# Reworking a nanobody against an archaeal nucleotidyltransferase domain protein

The target is the polymerase beta nucleotidyltransferase domain-containing protein from Archaea, possibly one domain of the full protein.

Target sequence: MIKKDLMQKIGQIVGSYPEVLAAYVFGSFLEKDDFRDIDVALLLSGNPTSYQAVKLAMHIGSDLDLKLHIGRDFDVRILNNAHPEFQYEVVKTGVAVYSRSDRDRFDWEAEVISTYLDLKEMYDYYDREYLARA

Starting nanobody: EVQLQESGGGLVQAGGSLRLSCAASGRTFSINAMGWFRQAPGKEREFVAEIPVYGGTTYYADSVKGRFTISRDNAKNTVYLQMNSLKPEDTAVYYCAAFAQGRGAKIYWGQGTQVTVSS

Every structure and every binding outcome below was computed by a model, not measured in a lab. Residues are numbered sequentially along each chain.

## 1. Ala100→Phe / Gly102→Tyr

With Ala100→Phe / Gly102→Tyr introduced into the starting nanobody, predicted binding to the target held about steady, so the start remained the current lead. Both positions are in CDR3. Phe100 was no more engaged than Ala100, sitting only near the target's Val54. Gly102 had paired backbone to backbone with target Val76; Tyr102 lost that bond and merely came near Arg77. Binder Arg103 also lost its salt bridge with target Asp37, while Gln101 gained a backbone hydrogen bond to Arg77 and Ile107 reached Met58. These gains and losses may roughly cancel.

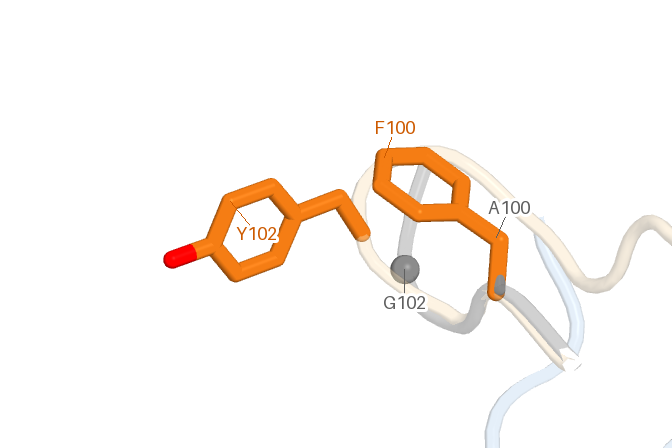
Ala100→Phe and Gly102→Tyr, with the old side chains in gray and the new ones in orange; no target residue, which would be blue, is close enough to be drawn. In every panel, a dashed line is a polar contact in that particular model; a bond that most other predictions lack is treated as absent in the text.

## 2. Tyr54→Phe / Phe99→Gln / Gln101→Arg

There was reason to expect that Tyr54→Phe / Phe99→Gln / Gln101→Arg would make binding to the target much weaker, and the current lead stayed as it was. In that lead, CDR2's Tyr54 lay against target His83 and Pro84. In CDR3, Phe99 was in contact with Ser50, Tyr51 and Val54, and Gln101 touched Val54, Arg77 and Ile78 while its side chain bonded to the backbone of Ile78. The model found no reliable placement for the new design, so its contacts can't be read. Polar Gln99 probably suits the neighborhood of Tyr51 and Val54 less well than an aromatic ring, but the three swaps can't be separated.

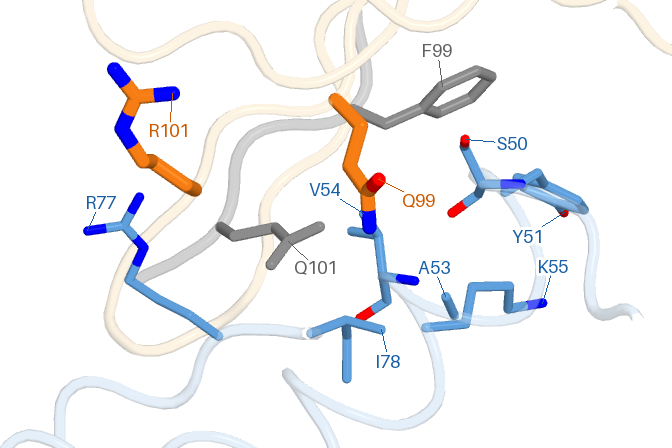
Phe99→Gln and Gln101→Arg laid onto the earlier pose, near target Ser50, Tyr51, Val54, Arg77 and Ile78.

## 3. Glu50→Thr / Gly102→Tyr / Ala105→Arg

The design bearing Glu50→Thr / Gly102→Tyr / Ala105→Arg was predicted to fall far short of the current lead, which was kept. Glu50, in CDR2, had used its side chain to hydrogen-bond with target Ser50 and with the backbone of Ser50 and Tyr51. In CDR3, Gly102 held its backbone pairing with Val76, and Ala105 rested on Met58. No dependable pose emerged to show what replaced them. Thr50 is shorter and uncharged, so it may not have kept Glu50's bonds, though Arg105 could equally be to blame.

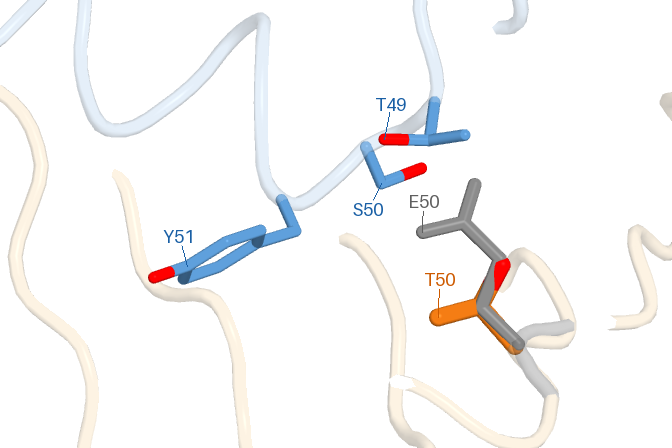
Glu50→Thr laid onto the earlier pose, beside target Thr49, Ser50 and Tyr51.

## 4. Ala100→Tyr / Arg103→Tyr / Lys106→Val

With Ala100→Tyr / Arg103→Tyr / Lys106→Val introduced into the current lead, predicted binding to the target declined sharply, and the lead did not change. All three positions lie in CDR3. Ala100 and Lys106 had made only marginal contact, near Val54 and, for Lys106, Met58. Arg103 did more: it formed a salt bridge with target Asp37, touched Asp75 and made a backbone hydrogen bond to it, despite sitting near like-charged Arg36. Tyr103 cannot replace the salt bridge, but design 1 lost that bridge without a clear penalty. With no trustworthy pose, the size of the drop remains unexplained.

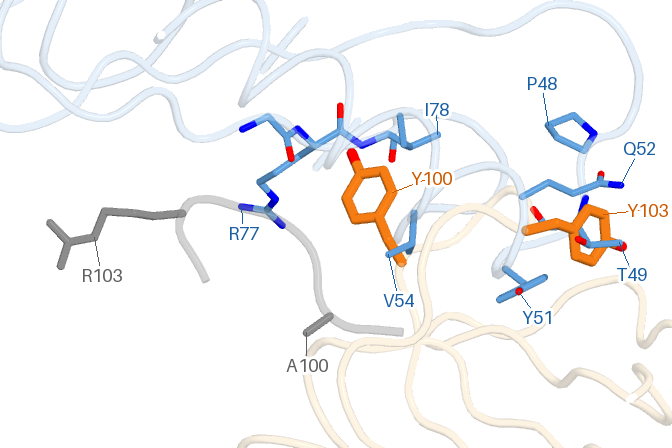
Ala100→Tyr and Arg103→Tyr laid onto the earlier pose, with target Tyr51, Val54, Val76, Arg77 and Ile78 among the residues drawn.

## 5. Tyr54→Phe / Gly102→Phe / Ile107→Met

There was reason to expect that Tyr54→Phe / Gly102→Phe / Ile107→Met would make binding to the target neither clearly stronger nor weaker; the current lead was retained. Phe54 came near His83 but lost Pro84, and Phe102 found no lasting partner on the target. At the end of CDR3, Ile107 had touched only Tyr51, whereas Met107 also reached Val54, Lys55 and Met58. Arg103 lost its bonds to Asp37 and Asp75, while Ala105 took up backbone pairing with Val76. The longer Met side chain may have offset losses elsewhere.

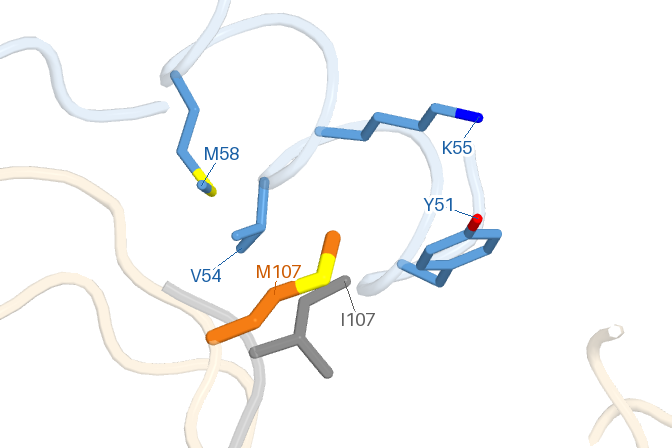
Ile107→Met, with target Tyr51, Val54, Lys55 and Met58.

## 6. Tyr59→Met / Ile107→Met

The design bearing Tyr59→Met / Ile107→Met was predicted to outperform the current lead, and it became the new one. Tyr59, in CDR2, had only skirted the target's Asn47, Pro48 and Asn81; Met59 settled against Asn47, Pro48 and Thr49. Met107 again reached beyond Tyr51, to Val54 and Lys55. Framework residues Phe47 and Trp109 gained contacts with Thr49 and Tyr51, and Tyr54 added Ala82. Two flexible, nonpolar side chains plausibly covered more of the surface, though their shares can't be divided.

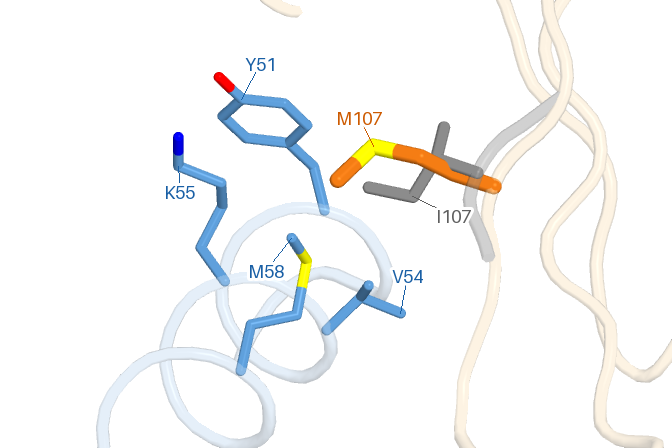
Ile107→Met, with target Tyr51, Val54, Lys55 and Met58.

## 7. Tyr54→Arg / Phe99→Val / Gly104→His

With Tyr54→Arg / Phe99→Val / Gly104→His introduced into the current lead, predicted binding to the target fell by a large margin, so the double-Met design stayed in front. Tyr54 had been lying on Ala82, His83 and Pro84, and Phe99 on Ser50 and Tyr51. Gly104, in CDR3, was only near Asp75, Val76 and Arg77. The new arrangement could not be modelled with confidence. Val99 is smaller than Phe99 and lacks its ring, which may have cost contact with Tyr51, but the other swaps may also have hurt.

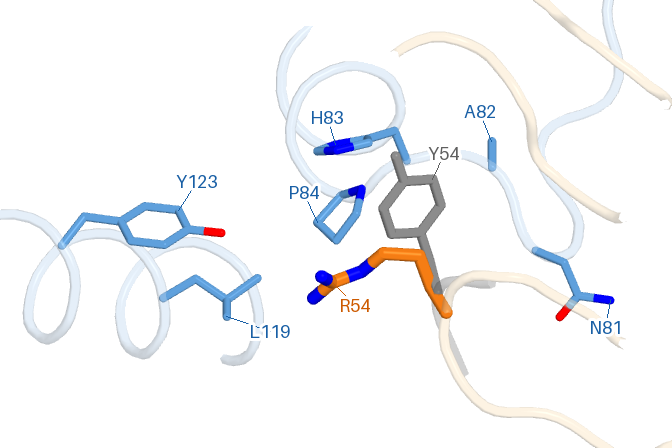
Tyr54→Arg, with target Asn81, Ala82, His83, Pro84, Leu119 and Tyr123.

## 8. Phe99→Lys / Ala105→His

There was reason to expect that Phe99→Lys / Ala105→His would make binding to the target far weaker, and the current lead was left alone. Phe99 contributed an aromatic face to Ser50 and Tyr51. Ala105 touched Val54 and paired through its backbone with Val76. The model offered no firm pose for the replacements. A charged Lys is a poor substitute for a nonpolar ring, which may explain part of the loss; His105 may account for some too.

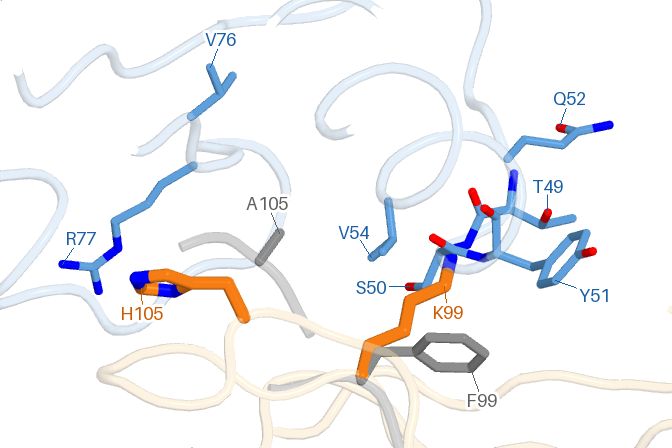
Phe99→Lys and Ala105→His laid onto the earlier pose, near target Ser50, Tyr51, Val54, Val76 and Arg77.

## 9. Tyr54→His / Gly56→Arg / Phe99→Trp

The design bearing Tyr54→His / Gly56→Arg / Phe99→Trp was predicted to underperform the current lead badly, and was set aside. Here the pose was readable. His54 kept His83 and Pro84 but lost Ala82. Arg56, replacing a CDR2 glycine near Asn81, made no lasting contact. Trp99 touched Ser50, Val54, Ile78 and Asn80, but no longer Tyr51. The bulkier ring may not fit where Phe99 did, even though it is aromatic and finds other neighbors.

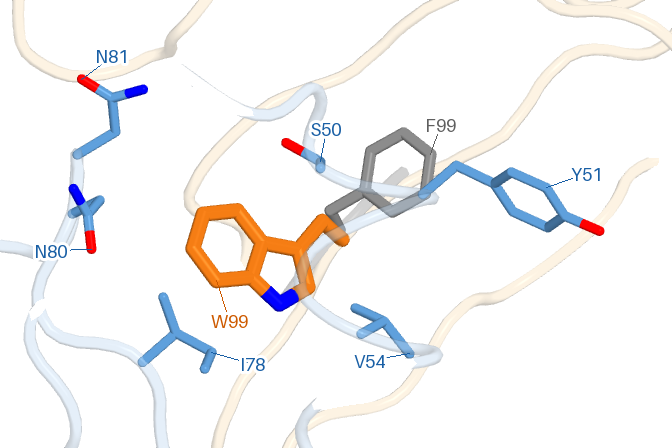
Phe99→Trp, with target Ser50, Tyr51, Val54, Ile78, Asn80 and Asn81.

## 10. Tyr54→Trp / Gln101→Asp

With Tyr54→Trp / Gln101→Asp introduced into the current lead, predicted binding to the target improved greatly, and this design took over as lead. Trp54 covered the same Ala82, His83 and Pro84 as Tyr54, with a larger aromatic surface. Asp101 gave up Gln101's contact with Ile78 and its bond to that residue's backbone, but formed a salt bridge with target Arg77. The opposite charges make a plausible contribution, although Trp54 arrived at the same time.

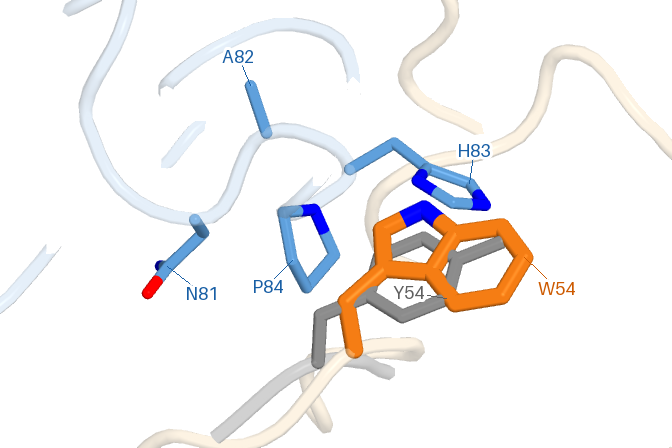
Tyr54→Trp, with target Asn81, Ala82, His83 and Pro84.

## 11. Phe99→Arg / Asp101→His

There was reason to expect that Phe99→Arg / Asp101→His would make binding to the target much weaker, so the current lead held its place. Arg99 was far from idle: it hydrogen-bonded to Ser50 and to the backbone of Asn80, and touched Val54. It did, however, lose Tyr51. His101 moved to Phe86, giving up the salt bridge with Arg77. New polar bonds apparently did not make up for the lost ring and charge pairing.

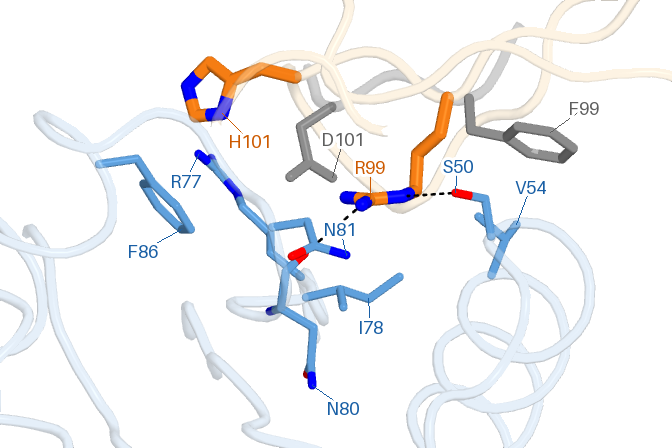
Phe99→Arg and Asp101→His, with target Ser50, Val54, Arg77, Ile78, Asn80 and Phe86 among those drawn.

## 12. Met59→Arg / Phe99→Ile

The design bearing Met59→Arg / Phe99→Ile was predicted to trail the current lead by a wide margin, and was not carried forward. Arg59 gained hydrogen bonds to Asn47 and to the backbone of Asn47 and Pro48, while still touching Thr49. Ile99 kept Ser50 and picked up Val54 but lost Tyr51. Ile is nonpolar yet not aromatic, so the missing ring may matter; Arg59's part in the decline is unclear.

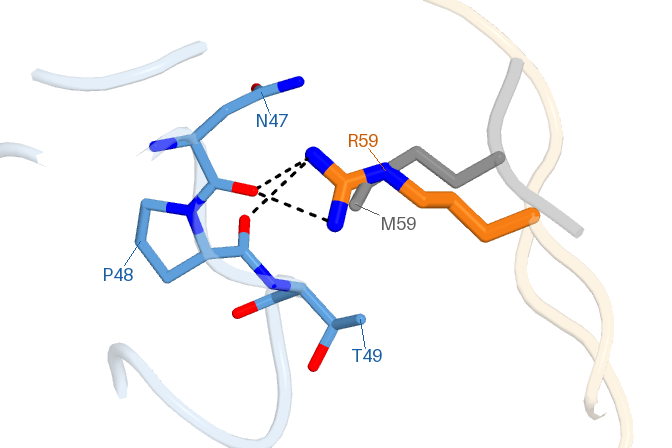
Met59→Arg, with target Asn47, Pro48 and Thr49.

## 13. Gly55→Asn / Gly102→Tyr / Ala105→Leu

With Gly55→Asn / Gly102→Tyr / Ala105→Leu introduced into the current lead, predicted binding to the target improved, and the design became the new lead. Asn55, in CDR2, stayed on the fringe near Asn81 and Thr115. Tyr102 made no lasting contact. Leu105 kept Val54 and added Arg77, though Ala105's backbone pairing with Val76 disappeared, as did Arg103's salt bridge with Asp37. Leu's larger nonpolar side chain may have helped, but the trio was never split.

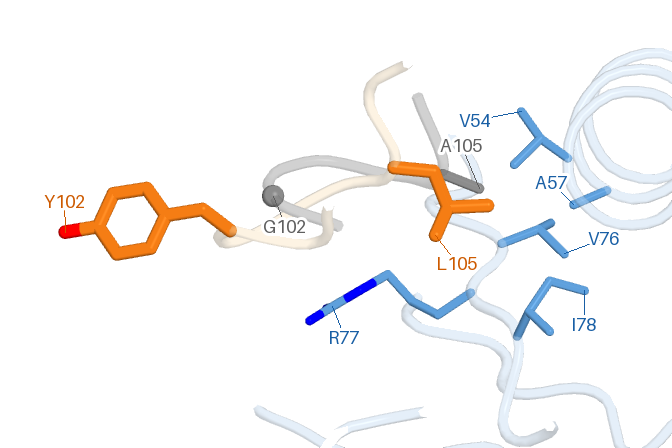
Gly102→Tyr and Ala105→Leu, with target Val54, Ala57, Val76, Arg77 and Ile78.

## 14. Glu50→Pro / Gly56→Ser / Leu105→Phe

There was reason to expect that Glu50→Pro / Gly56→Ser / Leu105→Phe would make binding to the target far weaker, and the current lead stood. Glu50's side chain had been bonding to Ser50, both side chain and backbone. Pro50 cannot make such side-chain hydrogen bonds, a likely handicap. Gly56 had only approached Asn81, while Leu105 lay on Val54 and Arg77. The predicted pose was too uncertain to show how Ser56 or Phe105 behaved.

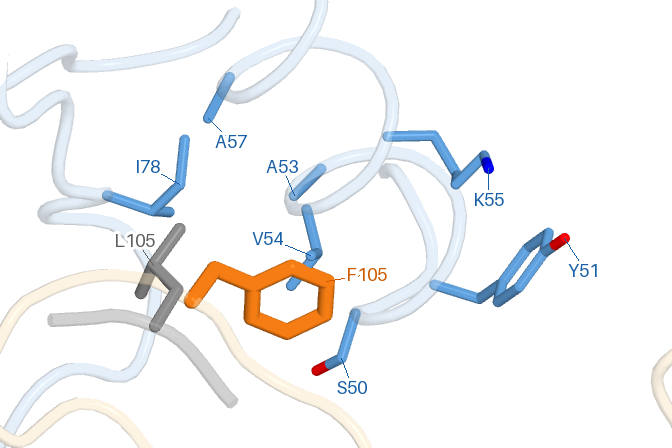
Leu105→Phe laid onto the earlier pose, with target Ser50, Tyr51, Val54, Ala57 and Ile78 among those drawn.

## 15. Asn55→Asp / Phe99→Asn

The design bearing Asn55→Asp / Phe99→Asn was predicted to do far worse than the current lead, which was kept. Asp55 remained near Asn81 but not Thr115. Asn99 hydrogen-bonded to Ser50 and stayed against it, yet lost Tyr51. Leu105 also shifted from Arg77 to Ile78. As with Arg99, a polar bond to Ser50 seems a poor trade for the aromatic contact.

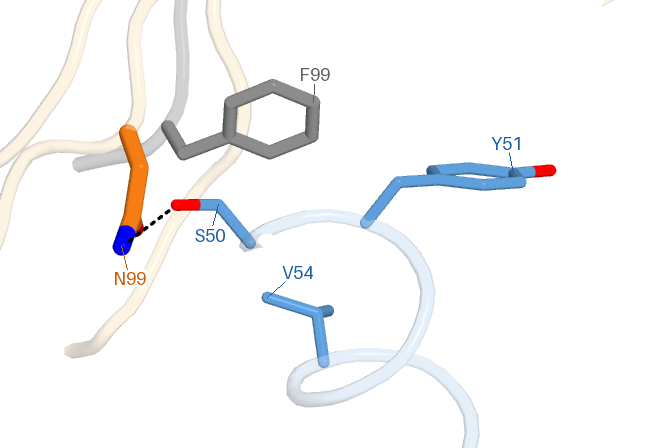
Phe99→Asn, with target Ser50, Tyr51 and Val54.

## 16. Phe99→Ser / Leu105→Val

With Phe99→Ser / Leu105→Val introduced into the current lead, predicted binding to the target dropped steeply, leaving the lead unchanged. Val105 still rested on Val54 and Arg77, as Leu105 had. Ser99, by contrast, was left with only glancing contact to Ser50 and Val54. The small, polar Ser99 is therefore the likelier culprit, though Val105 was not tested alone.

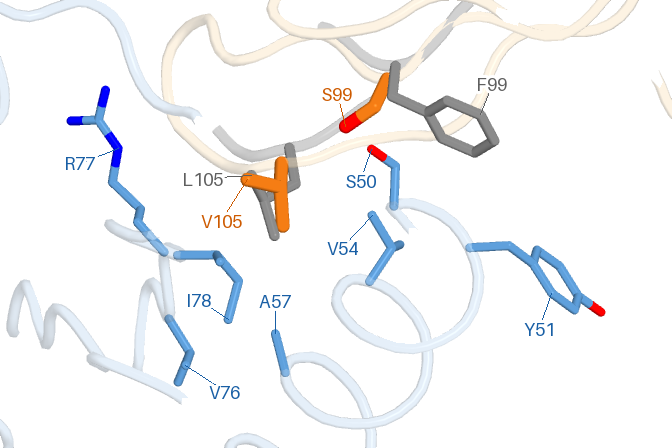
Phe99→Ser and Leu105→Val, with target Ser50, Tyr51, Val54, Arg77 and Ile78 among those drawn.

## 17. Gly56→Ala / Leu105→Gly

There was reason to expect that Gly56→Ala / Leu105→Gly would make binding to the target much weaker, and the current lead remained. Ala56 made no steady contact. Gly105, with no side chain to offer, was merely near Val54 and lost Arg77. Asn32 in CDR1 also lost Ala82. The design did gain a hydrogen bond from Asn55 to Asn81 and regained Arg103's salt bridge with Asp37, but neither rescued it. Losing Leu105's nonpolar bulk is a plausible cause.

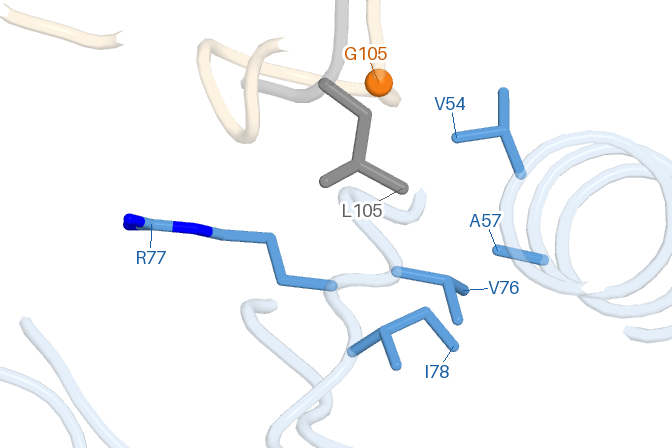
Leu105→Gly, with target Val54, Ala57, Val76, Arg77 and Ile78.

## 18. Ala33→Gly / Phe99→Ile

The design bearing Ala33→Gly / Phe99→Ile was predicted to underperform the current lead heavily, so it was not adopted. Ala33, in CDR1, had been only near Ser50, and Gly33 lost even that. Ile99 again touched Ser50 and Val54 but not Tyr51, as it had in design 12. This fits the idea that a nonpolar side chain without a ring is not enough here, though Gly33 may have added to the loss.

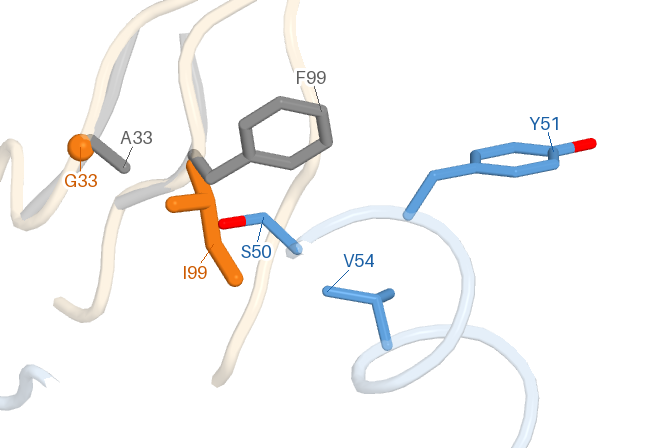
Ala33→Gly and Phe99→Ile, with target Ser50, Tyr51 and Val54.

The best design overall was therefore the one from round 13, predicted to bind far better than the start. It carries Tyr54→Trp, Gly55→Asn, Tyr59→Met, Gln101→Asp, Gly102→Tyr, Ala105→Leu and Ile107→Met.

Final nanobody: EVQLQESGGGLVQAGGSLRLSCAASGRTFSINAMGWFRQAPGKEREFVAEIPVWNGTTMYADSVKGRFTISRDNAKNTVYLQMNSLKPEDTAVYYCAAFADYRGLKMYWGQGTQVTVSS

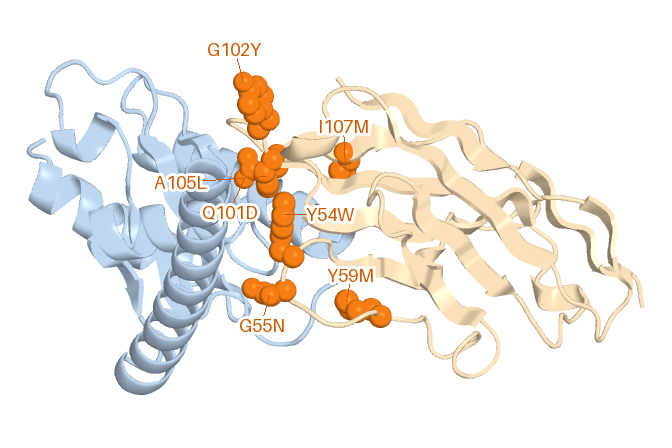
The whole final complex, with the target in pale blue, the binder in pale orange and the side chains that differ from the start as orange spheres.

## What this target wants from a binder

The predictions favor Phe at position 99, against target Ser50 and Tyr51. Polar, charged, smaller and bulkier replacements all came out far worse, always alongside other swaps. New hydrogen bonds there did not compensate.

Nearby, they favor keeping Glu50, whose side chain bonds to Ser50; both designs that replaced it fell sharply, again in mixed company. At 101, an acidic Asp suits target Arg77. At 54, a broad aromatic such as Trp suits Ala82, His83 and Pro84. Those two swaps arrived together, so their credit is shared.

Nonpolar side chains look best around the edges: Met59 against Asn47, Pro48 and Thr49, Met107 against Tyr51 and Val54, and Leu105 against Val54 and Arg77. Gly105 is best avoided, as, more tentatively, are Arg, His and Phe there.

Position 102 appears tolerant, since Tyr and Phe both occurred in designs that held steady or improved. The salt bridge between Arg103 and Asp37 seems dispensable, but that does not make Arg103 itself safe to replace. Above all, the predictions favor fitting the existing surface over simply adding contacts.